Side-chain changes in a nanobody against a DUF3019 protein

The target is a DUF3019 domain-containing protein from Psychrosphaera, possibly just one domain of it: MQFTFNHAVNRLILGKLSLLLTIFTMSPANAANETLTITPDQCVALTQGQRCYVDATLTWTSPTVGNYCLYSSQQVKPLTCWQLKNSGQFSREFADDKNIIFTLKIENEAAEIATQQLKITWVHQKRGQPRMWWRIF

The starting nanobody, numbered sequentially along its chain rather than by an antibody scheme, is: QVQLQESGGGLVQAGGSLRLSCAASGIDIRGFRAAWYRQTPGKQRERIAIIDPGGNITYVDSVKGRFTISRDDAKNTMYLQMNSLIPEDTAVYYCNLQVELRNTIISFWGRGTQVTVSS

Computed backbone of the complex, before any changes:
Amino acid sequence: MQFTFNHAVNRLILGKLSLLLTIFTMSPANAANETLTITPDQCVALTQGQRCYVDATLTWTSPTVGNYCLYSSQQVKPLTCWQLKNSGQFSREFADDKNIIFTLKIENEAAEIATQQLKITWVHQKRGQPRMWWRIF
Amino acid sequence: QVQLQESGGGLVQAGGSLRLSCAASGIDIRGFRAAWYRQTPGKQRERIAIIDPGGNITYVDSVKGRFTISRDDAKNTMYLQMNSLIPEDTAVYYCNLQVELRNTIISFWGRGTQVTVSS
């Protein structure tokens, strides 16, 4: 009577082993990517066309040590560059009346390896209901 | 309605002093970062002084030692004491209140007050 039980257990073990291998191969093996974050990521101006002023910090990481430059859509020159780094941080007061796009590039390369934006949002109500943000106050 | 109203601007001779006030209504200034900005025609607004909610104060180099930012929470008012004024200080001065909520910056501006420093 135990011989039949041992055969069923062996088949179940082999089946579970195949499922474990499948789960392992479904993991994102190449998920480590460059990151670029901005904090805060939104600035609210009261009226359309007003410049929004914000102290923001950009933080980046890379799986690879290298030479990296940070750019903004406001200027041609990089905001700053890092030599032989895999992470970095840059802080400044930014001001604009439209979204600012930030780009991380490898030095002397045109390819954008990470992007982020500072969103500039307007409350533009001629009359009627104000936007949600001033109801918080 | 939230309003910030600057006062105390005007014409002053070089070496003179002015005290700017920014009275807030419709909002309590406690918990806000307070700042003074200035702007000359054709240029972008420049932040010159900050006082954060914790009481930490920062100045740009061009005004350090001459200008003093302060706040009076009981009067709901912030101030800029401006000493040893020079013609380069001629600008429209704006007060600003700012707070961060959920990774979003929200700020309020005054209408500005003119400061003119004659040589």

All the structures and effects we discuss are predicted by a model, and real binding may differ.

We begin with F32L, in the nanobody's CDR1, and the modelled interaction stays about the same. Neither phenylalanine nor leucine makes a steady contact with the target here. The binder's Ile105 loses its contact with target Cys43, at no evident cost. The starting design remains our reference, the design each candidate has to beat.

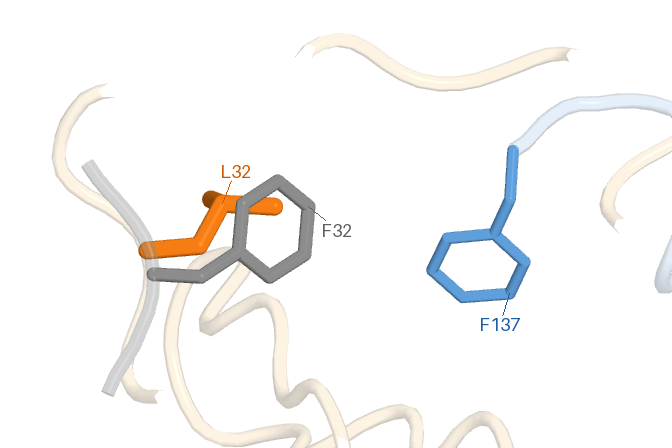
F32L is shown near target Phe137, with the old side chain in gray, the new one in orange and target residues in blue. In every panel, a dashed line is a polar contact in that particular model; the text follows the consensus of the predictions, so the two can differ.

Next comes N103K, in CDR3, which weakens the modelled interaction. The binder's Asn103 packs against target Pro40 and hydrogen-bonds to Asp41, while its backbone pairs with those of Asp41 and Gln42. Lysine keeps only the backbone pairing. A positive charge beside an aspartate sounds attractive, but no salt bridge appears, and the short amide probably fits this loop better.

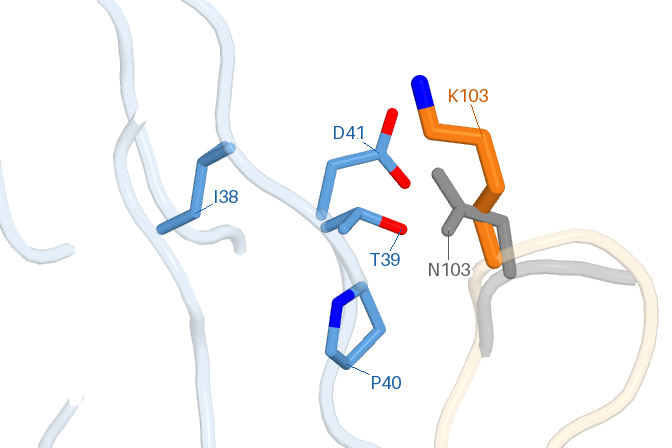
N103K is shown with target Ile38, Thr39, Pro40 and Asp41.

With F108Y, also in CDR3, the modelled interaction is essentially unchanged. The binder's Phe108 rests against target Phe137, whereas tyrosine finds no steady partner. That contact between rings seems to matter little at this stage, and we keep the reference.

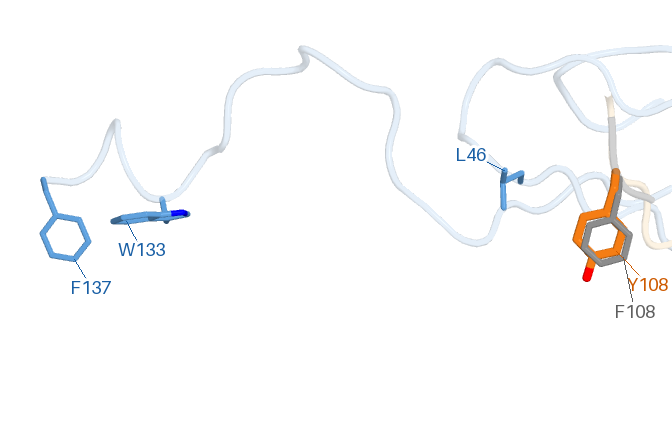
F108Y is shown with target Leu46, Trp133 and Phe137.

N103I makes the modelled interaction much weaker. The model cannot place this nanobody with confidence, so we have no new contacts to read. Isoleucine's branched, nonpolar side chain cannot hydrogen-bond to target Asp41. Taken with the lysine result, this suggests that the site favors a compact polar residue.

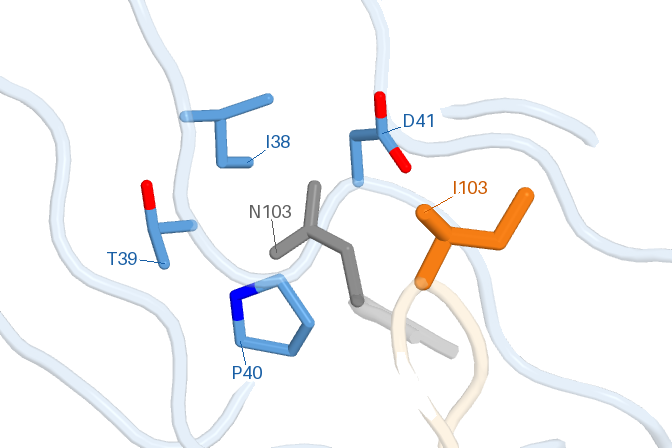
N103I is laid onto the earlier design's pose, beside target Ile38, Thr39, Pro40 and Asp41.

Further along CDR3, I105R also weakens the modelled interaction sharply. The binder's Ile105 nestles against target Pro40, Cys43 and Val54, and its backbone hydrogen-bonds to those of Gln42 and Val44. With arginine, no reliable pose emerges. A long, charged side chain is presumably a poor match for this small nonpolar patch.

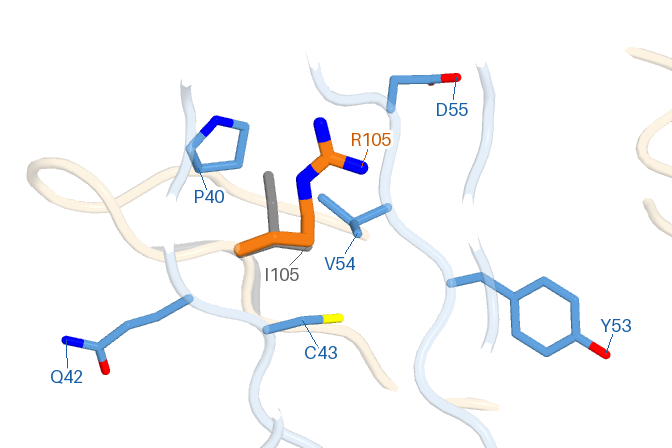
I105R is shown with target Pro40, Gln42, Cys43, Tyr53, Val54 and Asp55.

The candidate V99I leaves the modelled interaction about where it was. This CDR3 position has no lasting contact with the target as either valine or isoleucine, so the extra carbon apparently has little to act on. We do not carry it forward.

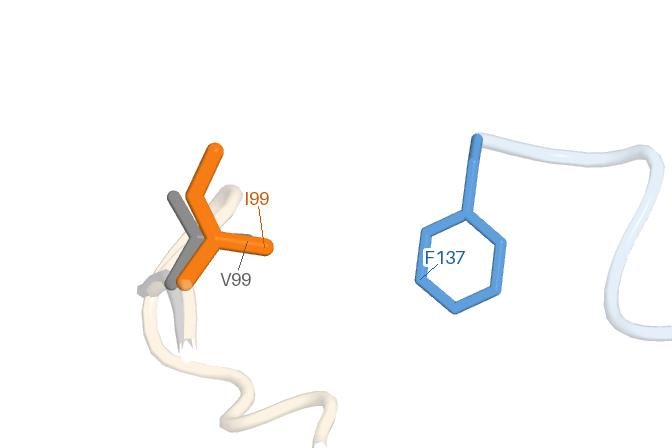
V99I is shown near target Phe137.

Now take Q98F, for which the modelled interaction is far weaker. The binder's Gln98, in CDR3, hydrogen-bonds to the backbone of target Tyr53. A phenyl ring cannot make that bond, and the predicted placement becomes uncertain. The glutamine may help anchor the loop against the target's strand.

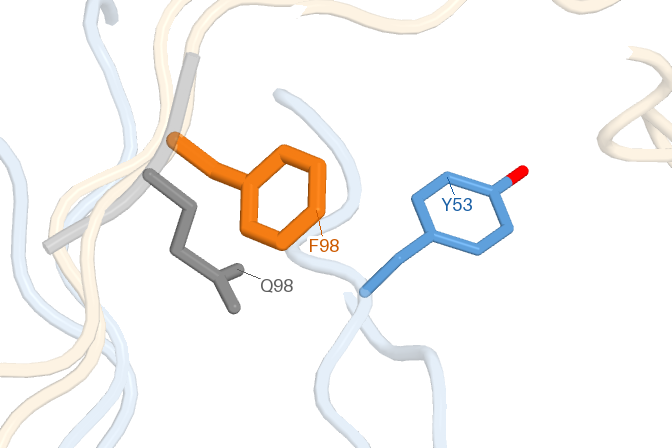
Q98F is shown with target Tyr53.

With I106F, the modelled interaction gets stronger. Isoleucine at this CDR3 position has no steady contact, but phenylalanine packs against target Val44. The larger ring seems to reach nonpolar surface that isoleucine leaves uncovered. This candidate becomes the reference, and Phe106 is carried forward.

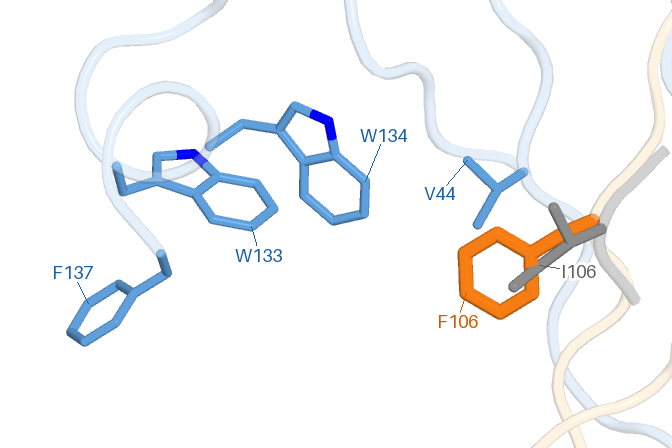
I106F is shown with target Val44, Trp133, Trp134 and Phe137.

On that background, I105Y gives a much weaker modelled interaction. Tyrosine keeps the isoleucine's contacts and adds packing on target Tyr53. Elsewhere, the binder's Val2 meets target Leu46, Glu100 meets Pro40, and Ser107 pairs its backbone with Val44. However, the binder's Gln98 loses its bond to Tyr53, and Asn103 loses its backbone bond to Gln42. The ring may be crowding its neighbors, and the added contacts evidently do not compensate.

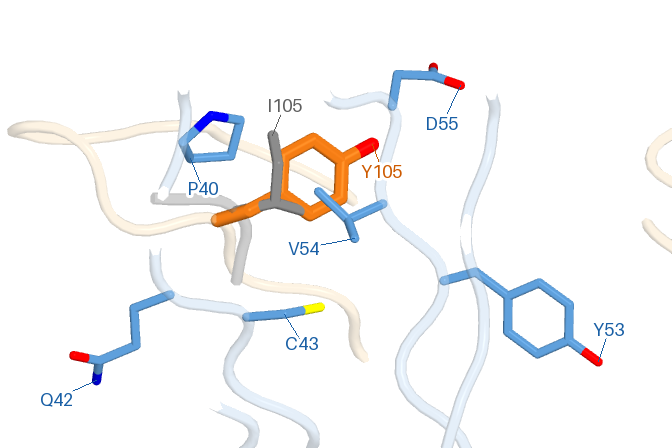
I105Y is shown with the old binder laid onto the new pose, among target Pro40, Gln42, Cys43, Tyr53, Val54 and Asp55.

We return to Q98F, now alongside Phe106, and the modelled interaction is weaker than the reference's. This time there is a pose, though a shifted one. Phe98 has no steady contact, the bond to target Tyr53 is gone, and the salt bridge from binder Arg33 to target Asp55 breaks. The nanobody's N-terminus picks up target His124 and Leu46 instead. Both backgrounds thus point to an anchoring role for glutamine.

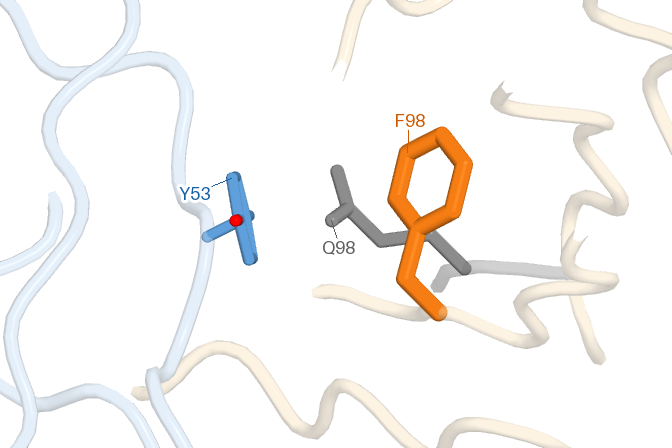
Q98F is shown with target Tyr53.

I105F weakens the modelled interaction greatly. Like tyrosine, phenylalanine keeps the old contacts and reaches target Tyr53. The pose moves, bringing binder Glu100 onto target Pro40 and binder Phe108 onto Leu46, and again Gln98 loses its hydrogen bond. So the tyrosine's hydroxyl is unlikely to be the problem. Arginine and both rings are larger than isoleucine, which suggests that space here is limited.

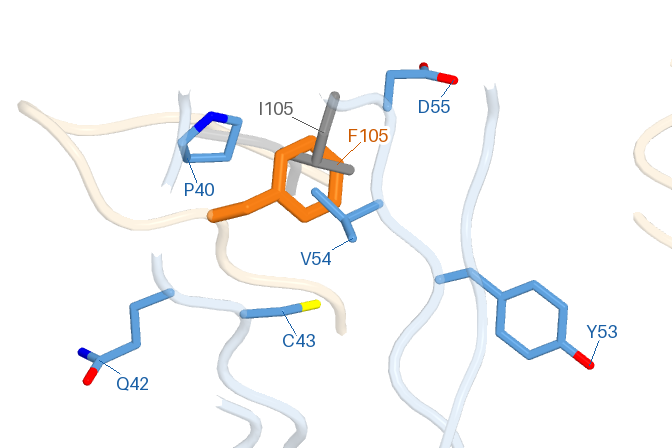
I105F is shown with target Pro40, Gln42, Cys43, Tyr53, Val54 and Asp55.

One position earlier in CDR3, T104M yields a weaker modelled interaction. In the reference, the binder's Thr104 both hydrogen-bonds to and packs against target Gln42. Methionine keeps the packing and extends to Val44, but gives up the hydrogen bond, while binder Ile105 slips off target Cys43. Threonine favors an extended backbone, so it may suit this stretch better than a flexible side chain does.

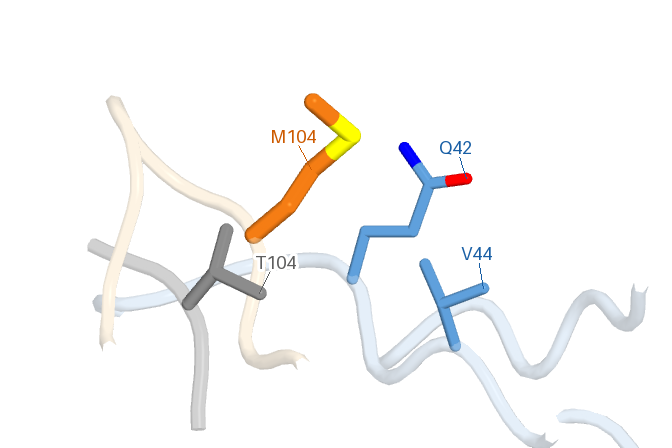
T104M is shown with target Gln42 and Val44.

For S107Y, the modelled interaction falls off steeply. The binder's Ser107, in CDR3, only grazes target Val44, and with tyrosine the model finds no convincing placement. There are no new contacts to explain this, though a broad, rigid ring may not fit so close to the target's strands.

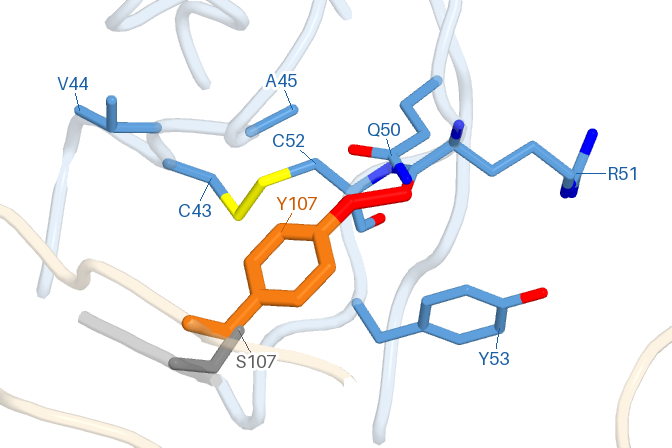
S107Y is shown with target Cys43, Val44, Ala45, Gln50, Arg51, Cys52 and Tyr53.

T104R makes the modelled interaction weaker. Arginine does hydrogen-bond to target Gln42, and it packs on both Gln42 and Val44. Yet binder Asn103 loses its backbone bond to Gln42, and Ile105 again leaves Cys43. A missing hydrogen bond at position 104 therefore cannot explain both this and the methionine result. More likely, long side chains here disturb how the neighboring residues sit.

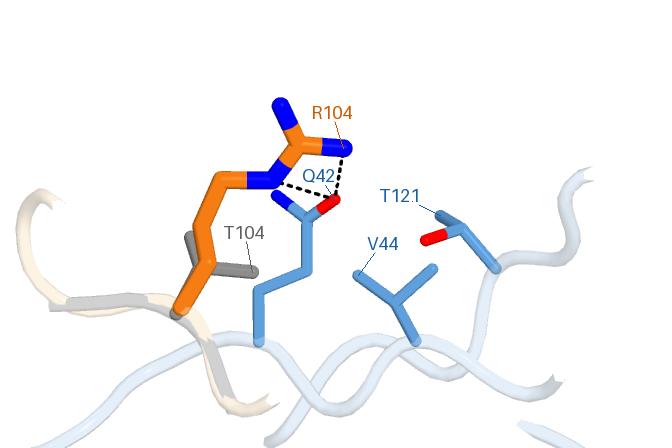
T104R is shown with target Gln42, Val44 and Thr121.

The substitution F106Q leaves the modelled interaction far weaker. It removes the ring that packs on target Val44, and the nanobody no longer has a dependable pose. With isoleucine ranking below phenylalanine too, the position appears to favor a large nonpolar surface.

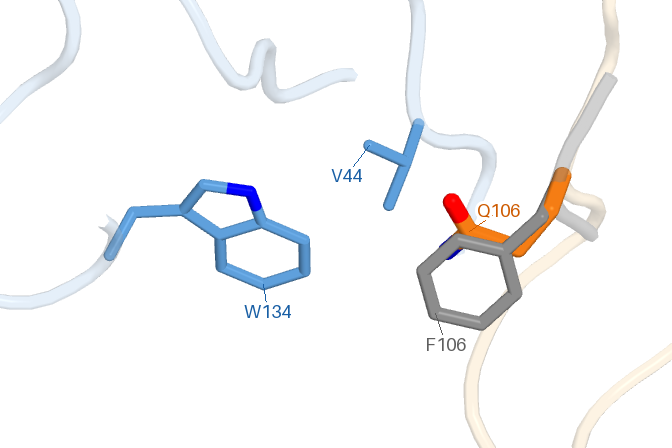
F106Q is laid onto the earlier design's pose, beside target Val44 and Trp134.

With S107Q, the modelled interaction becomes much stronger. Where serine only brushes target Val44, glutamine pairs its backbone with that residue, packs against Cys52 and Tyr53, and hydrogen-bonds to the backbone of Tyr53. The binder's Leu101 also gains contact with target Phe137. Unlike tyrosine, glutamine is slender and flexible, which plausibly lets its amide reach the backbone without crowding. This candidate becomes the reference.

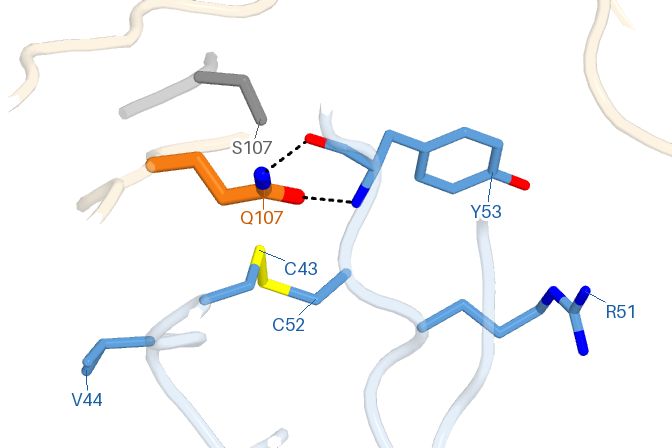
S107Q is shown with target Cys43, Val44, Arg51, Cys52 and Tyr53.

That design, carrying I106F and S107Q, is the best overall, with a confidently predicted interface and a modelled interaction far stronger than at the start: QVQLQESGGGLVQAGGSLRLSCAASGIDIRGFRAAWYRQTPGKQRERIAIIDPGGNITYVDSVKGRFTISRDDAKNTMYLQMNSLIPEDTAVYYCNLQVELRNTIFQFWGRGTQVTVSS

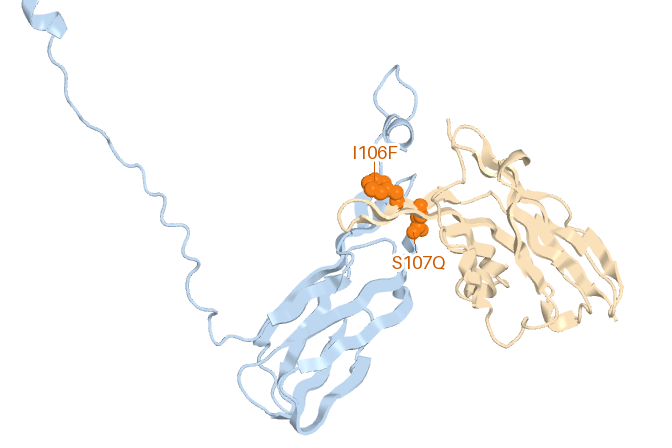
The whole final complex is shown with the target in pale blue, the binder in pale orange and the side chains that differ from the start as orange spheres.

So what does this target want from a binder? The predictions favor a CDR3 whose backbone pairs with target Asp41, Gln42 and Val44, through binder positions 103, 105 and 107. Along that stretch they favor a compact polar asparagine at 103, a short threonine at 104, and an isoleucine at 105 that fits against target Pro40, Cys43 and Val54. Glutamines at 98 and 107 supply hydrogen bonds to the backbone of target Tyr53. Position 106 does best with phenylalanine, which in the final complex touches target Val44, Trp133 and Phe137.

Around this core, the binder's Arg33 and Arg47 form salt bridges with target Asp55, and Arg47 also with Glu93, while binder Tyr37, Arg45 and Trp109 pack on target Tyr53. None of these is substituted here, so their importance is untested. The conservative changes at binder positions 32, 99 and 108 make little predicted difference in the starting design, although all three original residues touch target Phe137 in the final one.

The predictions argue against aromatic rings at 98, 105 and 107, lysine or isoleucine at 103, long side chains at 104, arginine at 105 and a polar replacement for the ring at 106. They favor added contact where it leaves the existing hydrogen bonds to the target's backbone intact.